The target is a KTSC domain-containing protein from Bacteroidota: MNFKIDNRTYEIIRATDVDRDGIGIELWDRDNQKLILEIFRHDDKKKLMFSCDKGELPLEVVERFLREFEERVGRKFQEDNWED

The starting binder is a nanobody, numbered sequentially along its chain: QVKLQESGGGLVQPGESLTLSCAVSVRDKVNPDIGWYRQAPGKQREMVASIMKSSIRNYLDSVKGRFTVSRDNTKNTVKLQMNSLKPEDTAIYYCNAMIPYTQTEFRYWGQGTQVTVSS

Predicted structure:
């Protein structure tokens, strides 16, 4: 999902990796191709973890990111990921 | 599901070259977009190079002319040729795959491979 706030283009996309058991969602600065925010749901550890870069973001961007997390990832930990 | 494995990292001197490889394993014979990203200590992960399923290639401005991304369909690998390496290229390099679907657009990350260019 791409959107513009204050002449900046942002992208929100779901992601996972080989090292972590779970699913995450990422906020990217599309103009500079840099990762800004991540929420990762660690299904094995039953933890939600947020990471961010330094600096400021418009509050509306953060609000959209959190909404996309709730809608597309969700807070429920998945115990049945063994089948992929 | 997509599995990715990076290889080819190491320690080199400025001006030297390295070739990184990303072995791509996909269950359903989907042809993903593949990107190379890097993350230096204390910095954000940034795109370095990408190769789309259409074979369009994109590069970070600071690596244009030095780095070349290519795809070998016979070995299911994507390679990043890195020439004229500089200390500022020191980072963990990750490949990722993106499979756009109408319902399940996803990005898959590998474990990363360390590239160190001595200063």
């Amino acid at each position: 999902m791409n959107f513009k706030i204050d002449n900046r283009t942002y992208e929100i996309i779901r992601a996972t990796d080989v090292d972590r058991d779970g699913i995450g969602i990422e906020l990217w600065d599309r103009d500079n191709q840099k990762l800004i925010l991540e929420i990762f749901r660690h299904d094995d550890k039953k933890k939600l973890m947020f990471s961010c870069d330094k600096g400021e973001l418009p509050l509306e961007v953060v609000e959209r990111f959190l909404r996309e997390f709730e809608e597309r990832v969700g807070r429920k930990f998945q115990e049945d990921n063994w089948e992929d | 599901q997509v599995k990715l494995q990076e290889s080819g990292g190491g320690l080199v001197q400025p001006g030297e070259s390295l070739t990184l490889s990303c072995a791509v394993s996909v269950r359903d014979k989907v042809n993903p977009d593949i990107g190379w990203y890097r993350q230096a200590p204390g910095k954000q992960r940034e795109m370095v190079a990408s190769i789309m399923k259409s074979s369009i290639r994109n590069y970070l401005d600071s690596v244009k002319g030095r780095f070349t991304v290519s795809r070998d369909n016979t070995k299911n690998t994507v390679k990043l040729q890195m020439n004229s390496l500089k200390p500022e290229d020191t980072a963990i390099y990750y490949c990722n795959a993106m499979i756009p679907y109408t319902q399940t657009e996803f990005r898959y990350w590998g474990q990363g491979t360390q590239v160190t260019v001595s200063s």

The target's site is mostly strand, with hydrophobic I13, A15, I23 and W28 among charged E11, R14 and E26. Nearby, a loop carries R30 and a helix carries R72. Every structure and binding outcome here is computed, not measured. The starting nanobody has no reliable modelled placement on the target.

## Round 1: R107H

Does R107H, in the binder's CDR3 loop, improve predicted binding? No, it makes it worse. Histidine is shorter than arginine and mostly uncharged, but neither version docks convincingly, so contacts cannot explain the drop. The start remains the running best.

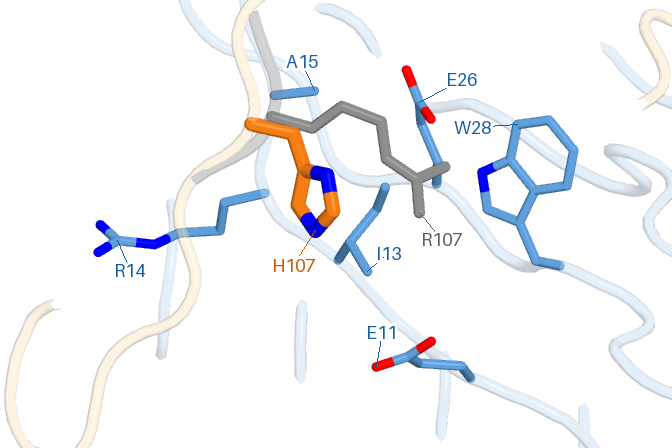
R107H near the target's E26 and W28, with the old side chain gray, the new one orange and target residues blue. The close-ups each come from a single predicted structure, whose polar contacts are dashed; the description keeps to bonds found in a majority of the models.

## Round 2: T104D and E105A

How does the CDR3 pair T104D and E105A look for predicted binding? Promising: it improves. The binder now settles into a defined position, where D104 forms salt bridges with the target's R14 and R72, and A105 brushes those arginines and I13. An acid plausibly suits this basic patch, though the credit cannot be divided. Both substitutions enter the running best.

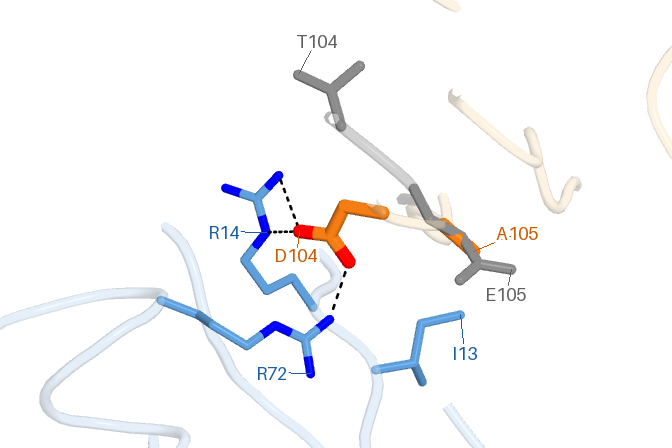
T104D and E105A with the target's I13, R14 and R72.

## Round 3: M98K, D104E and F106D

Is the variant with M98K, D104E and F106D, all in CDR3, expected to bind worse? Yes, far worse, and its placement becomes uncertain. In the running best, M98 rests against the target's I13, and F106 against R14, A15, T16 and I23. Both hydrophobic residues become charged while the salt-bridging acid at 104 lengthens, so any could be responsible.

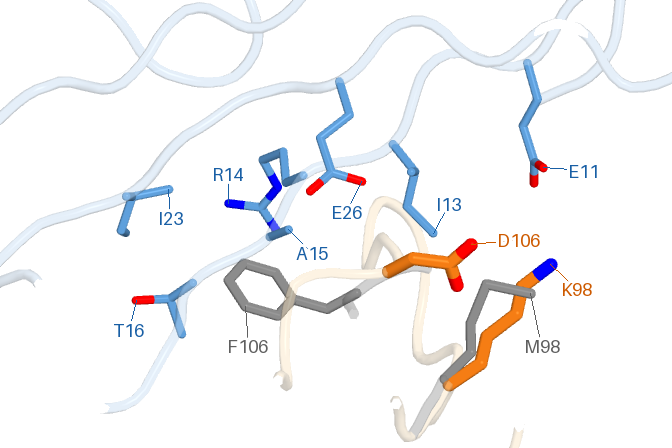
M98K and F106D, overlaid on the earlier pose, near the target's I13, R14 and I23.

## Round 4: I34L, Y101R and R107Y

Are I34L in CDR1 and Y101R and R107Y in CDR3 together predicted to help, harm or do nothing? They help, and all are carried forward. Binder positions 34 and 101 make no consistent contact before or after. Y107 keeps arginine's packing against the target's I13, A15 and W28 and its backbone hydrogen bonds with R14 and T16, but trades a salt bridge with E26 for a hydrogen bond to R30. The binder's M98 also leaves I13. An aromatic ring may suit this hydrophobic patch, though the round does not isolate it.

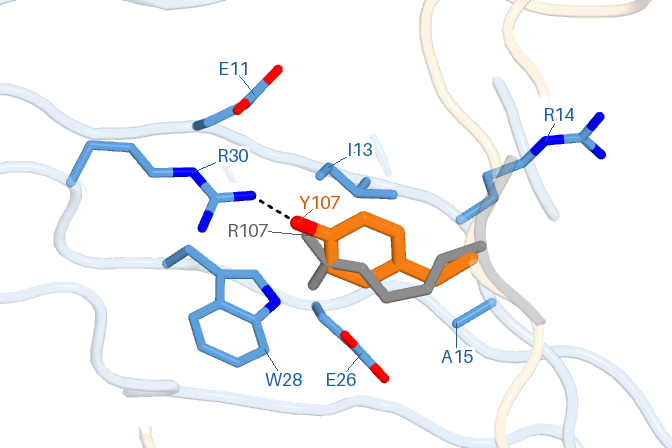
R107Y with the target's I13, E26, W28 and R30.

## Round 5: R27F and Y107G

Do R27F in CDR1 and Y107G make a better binder in the model? No, a much worse one, without a dependable pose. Phenylalanine cannot keep the binder's salt bridge from R27 to the target's D84. Glycine removes the ring lying against the target's I13, A15 and W28 and makes the backbone more flexible. Either loss could matter.

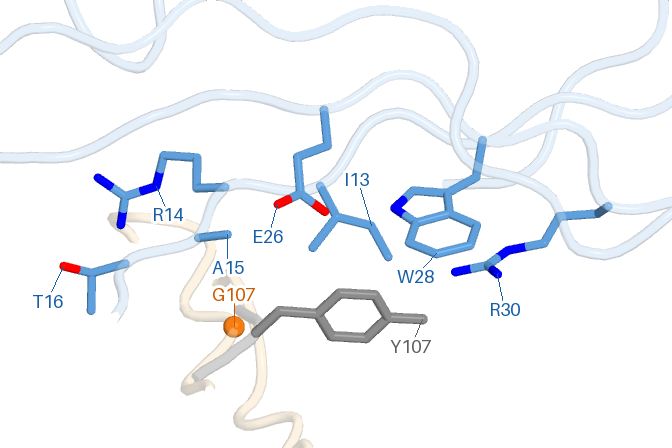
Y107G, overlaid on the earlier pose, near the target's I13, A15 and W28.

## Round 6: M98R

What is the outlook for binding with M98R? Very promising: the prediction improves greatly. Methionine has no lasting contact in the running best, whereas arginine reaches the target's E11 and forms a salt bridge. That pairing apparently outweighs any repulsion from the target's nearby R30. M98R joins the running best.

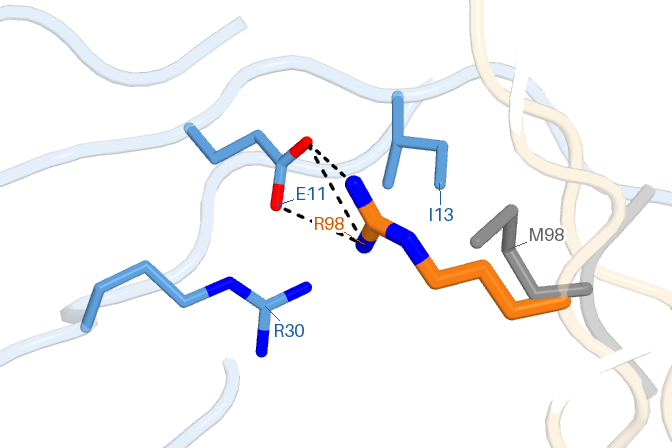
M98R with the target's E11, I13 and R30.

## Round 7: A105Q

Is A105Q expected to weaken binding? Yes, sharply. Alanine sits against the target's I13, and with glutamine the binder no longer docks reliably. A long polar side chain probably fits poorly against this hydrophobic neighbour.

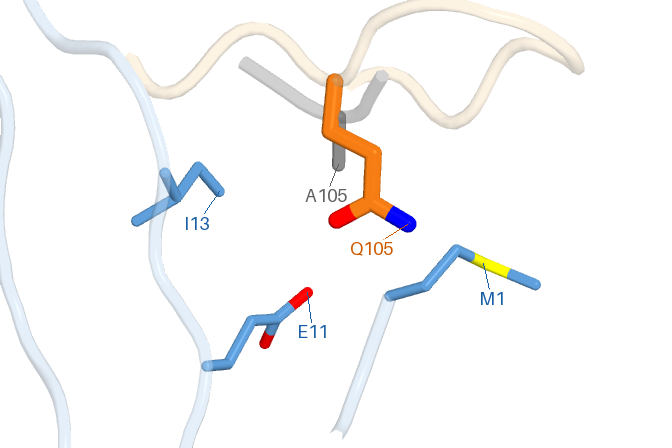
A105Q, overlaid on the earlier pose, near the target's E11 and I13.

## Round 8: R98I, A105V and Y107R

Do R98I, A105V and Y107R together come out beneficial, detrimental or neutral in the prediction? About neutral, so the running best stands. I98 gives up the salt bridge with the target's E11 but packs against I13, which V105 also touches. R107 preserves the packing and backbone bonds, pairing with the target's E26 in place of the hydrogen bond to R30.

Elsewhere, the binder's R45 and W109 gain packing against the target's W28 and E26, respectively, and its R101 no longer sits near the target's like-charged R14. Gains and losses seem to balance.

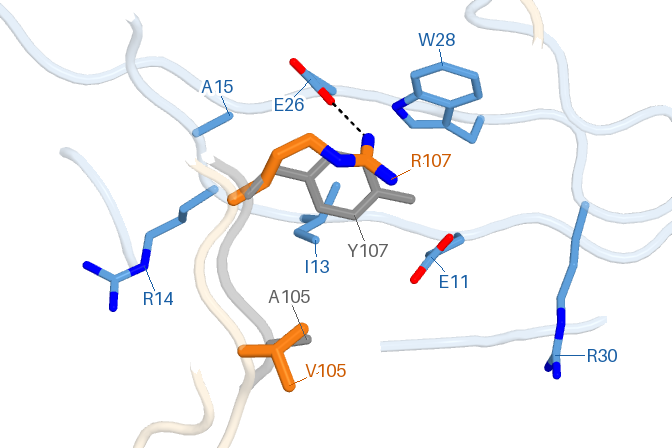
A105V and Y107R with the target's I13, E26 and W28.

## Round 9: F106D

Does F106D on its own strengthen predicted binding? No, it weakens it greatly, leaving no trustworthy pose. Phenylalanine covers the target's R14, A15, T16 and I23. A small charged side chain presumably cannot replace that broad nonpolar contact.

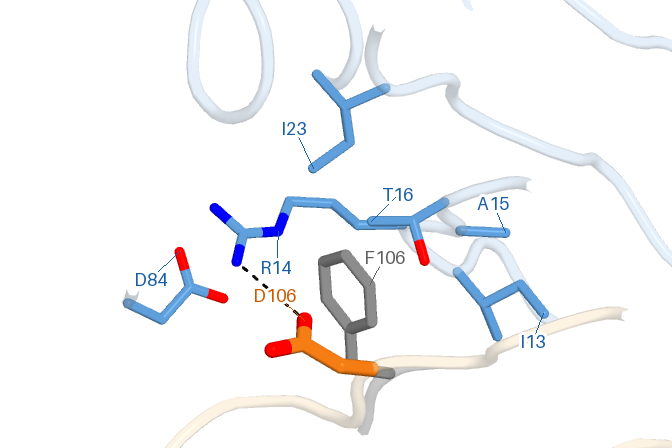
F106D with the target's R14, A15, T16 and I23.

## Round 10: Q103L

How does Q103L, in CDR3, look for modelled binding? Very poor; it deteriorates steeply. Glutamine only grazes the target's M1, and leucine holds no regular contact. So small a change in contacts does not explain the result.

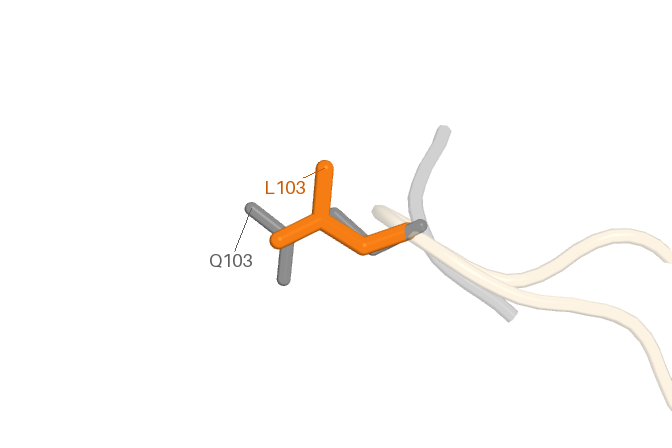
Q103L, with no target residue close enough to be drawn.

## Round 11: M52S and F106D

Is the variant with M52S in CDR2 and F106D predicted to bind worse? Yes, far worse. Binder position 52 has no persistent contact with either side chain. Here D106 does form a salt bridge with the target's R14, but the ring's packing is gone. The charge pair appears to be a poor replacement.

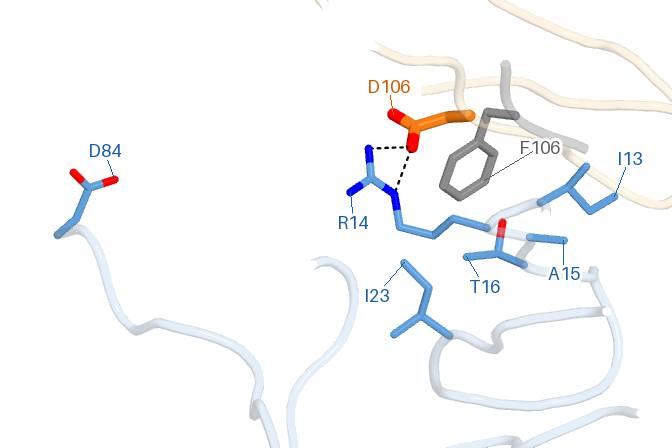
F106D beside the target's R14, A15, T16 and I23.

## Round 12: Q103L and F106D

Should we expect Q103L with F106D to help, harm or leave binding unchanged? The prediction is severe harm, and the binder has no clear placement. Each substitution is damaging alone, and neither rescues the other. The lost phenylalanine packing around the target's I23 is again a likely contributor.

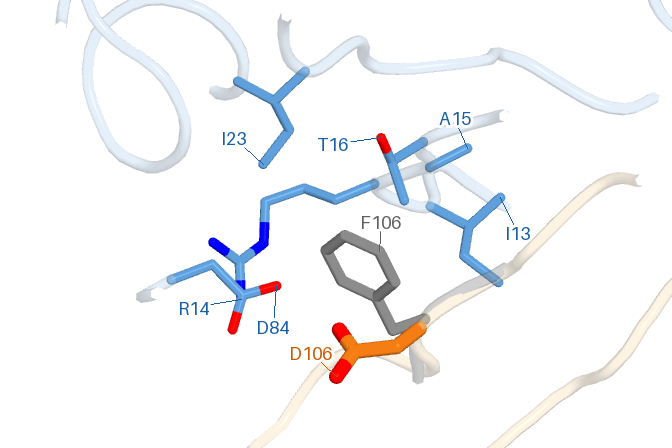
F106D, overlaid on the earlier pose, near the target's R14, T16 and I23.

## Round 13: A105S, F106E and Y107N

Do A105S, F106E and Y107N yield a better predicted binder? No, a far worse one, whose position is unresolved. The original residues together cover the target's strand from I13 to T16, along with I23 and W28. Polar replacements probably strip away that hydrophobic fit, though their separate shares are unknown.

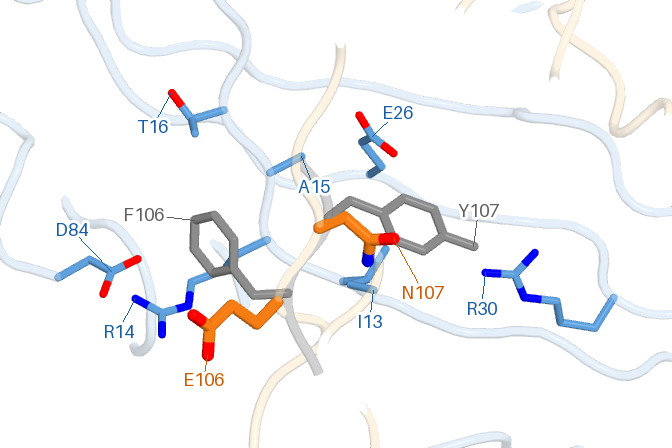
F106E and Y107N, overlaid on the earlier pose, near the target's I13, R14, A15 and T16.

## Round 14: Y107D

How does Y107D fare in predicted binding? Badly, with a large drop. Aspartate keeps the backbone bonds and still touches the target's I13 and A15, but loses W28 and the hydrogen bond to R30. It also brings negative charge close to the target's E26. Backbone pairing alone seems insufficient.

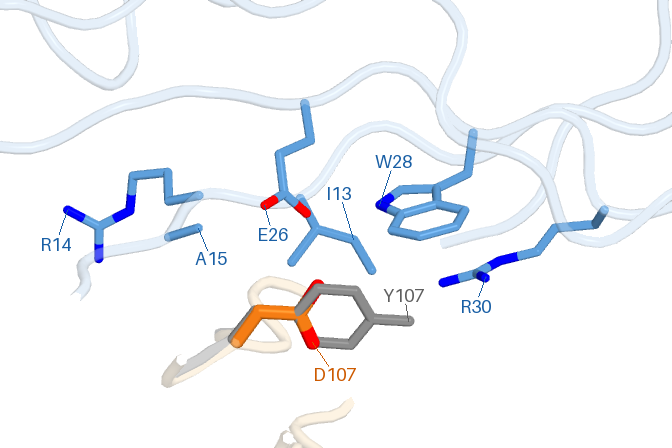
Y107D with the target's E26, W28 and R30.

## Round 15: Y108D

Is Y108D, at the end of CDR3, expected to lower affinity? Yes, greatly, and the docking becomes unreliable. Tyrosine lies against the target's T16. Losing that ring may remove useful packing or disturb the neighbouring strand pairing.

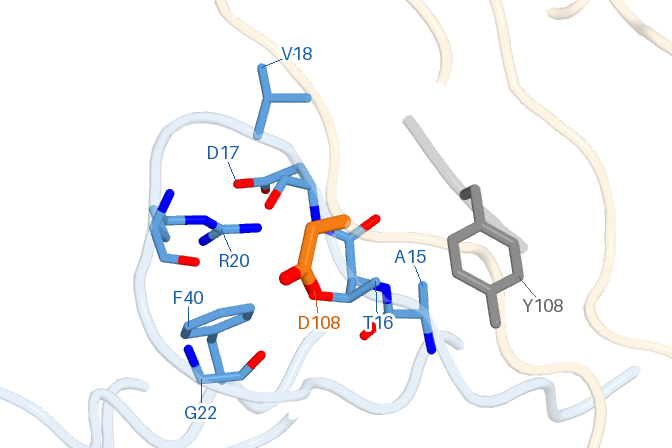
Y108D, overlaid on the earlier pose, near the target's T16, D17 and V18.

## Round 16: R98N

Is R98N beneficial, detrimental or neutral for computed binding? Detrimental. Short, uncharged asparagine loses the salt bridge with the target's E11 and finds no stable contact instead. This supports the inference that arginine's reach and charge matter here.

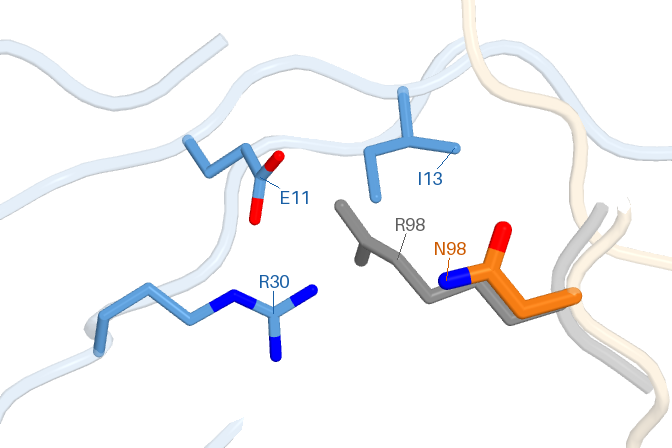
R98N with the target's E11, I13 and R30.

## Round 17: Y107R

Does Y107R alone improve the binder's predicted grip? No, it worsens it greatly, and no convincing pose remains. Tyrosine's ring against the target's W28 and its hydrogen bond to R30 are given up. Yet R107 docks in rounds 2 and 8, both without R98, so its effect seems to depend on its neighbours. One possibility is that arginines at binder positions 98 and 107 crowd too much positive charge near the target's R30.

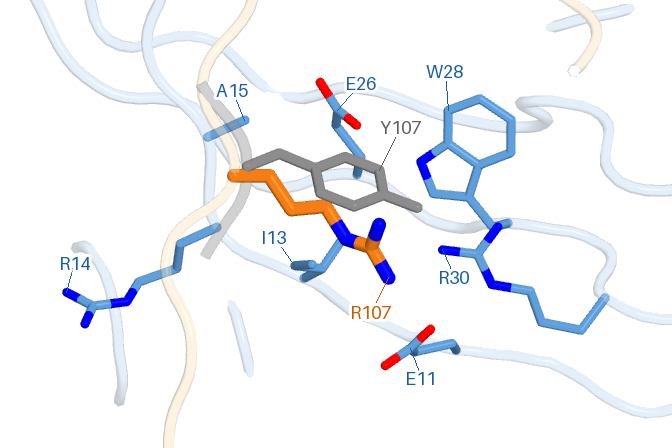
Y107R, overlaid on the earlier pose, near the target's E26, W28 and R30.

## What this target wants

The best design overall comes from round 6 and carries I34L, M98R, Y101R, T104D, E105A and R107Y: QVKLQESGGGLVQPGESLTLSCAVSVRDKVNPDLGWYRQAPGKQREMVASIMKSSIRNYLDSVKGRFTVSRDNTKNTVKLQMNSLKPEDTAIYYCNARIPRTQDAFYYWGQGTQVTVSS

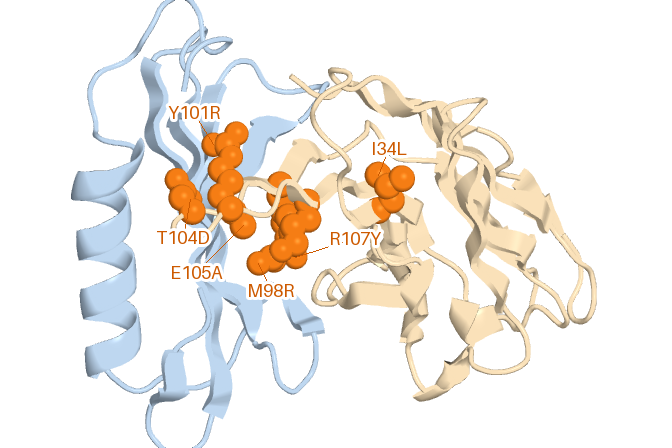
The final complex, with the target pale blue, the binder pale orange and side chains that differ from the start as orange spheres.

Its predicted binding is far better than the start's, and its modelled interface is well defined. CDR3 runs along the target's strand, and framework W109 extends the backbone pairing to the target's T16 and V18. Framework Y37 meets the target's W28, while the binder's Q44, R45 and M47 engage the target's Q33 to L35. These framework positions are never varied.

The predictions favor a hydrophobic core in CDR3: a small nonpolar residue at 105 against the target's I13, phenylalanine at 106 against R14 to T16 and I23, tyrosine at 107 against I13, A15 and W28, and tyrosine at 108 against T16. Around it they favor complementary charges, with arginine at 98 for the target's E11 and aspartate at 104 for R14 and R72, although that aspartate is never tested alone.

They disfavor acids at binder positions 106 to 108, glutamine at 105, asparagine at 98 and, for reasons the contacts leave unclear, leucine at 103. Arginine at 107 is tolerated in some company, but the predictions favor tyrosine there when 98 is arginine.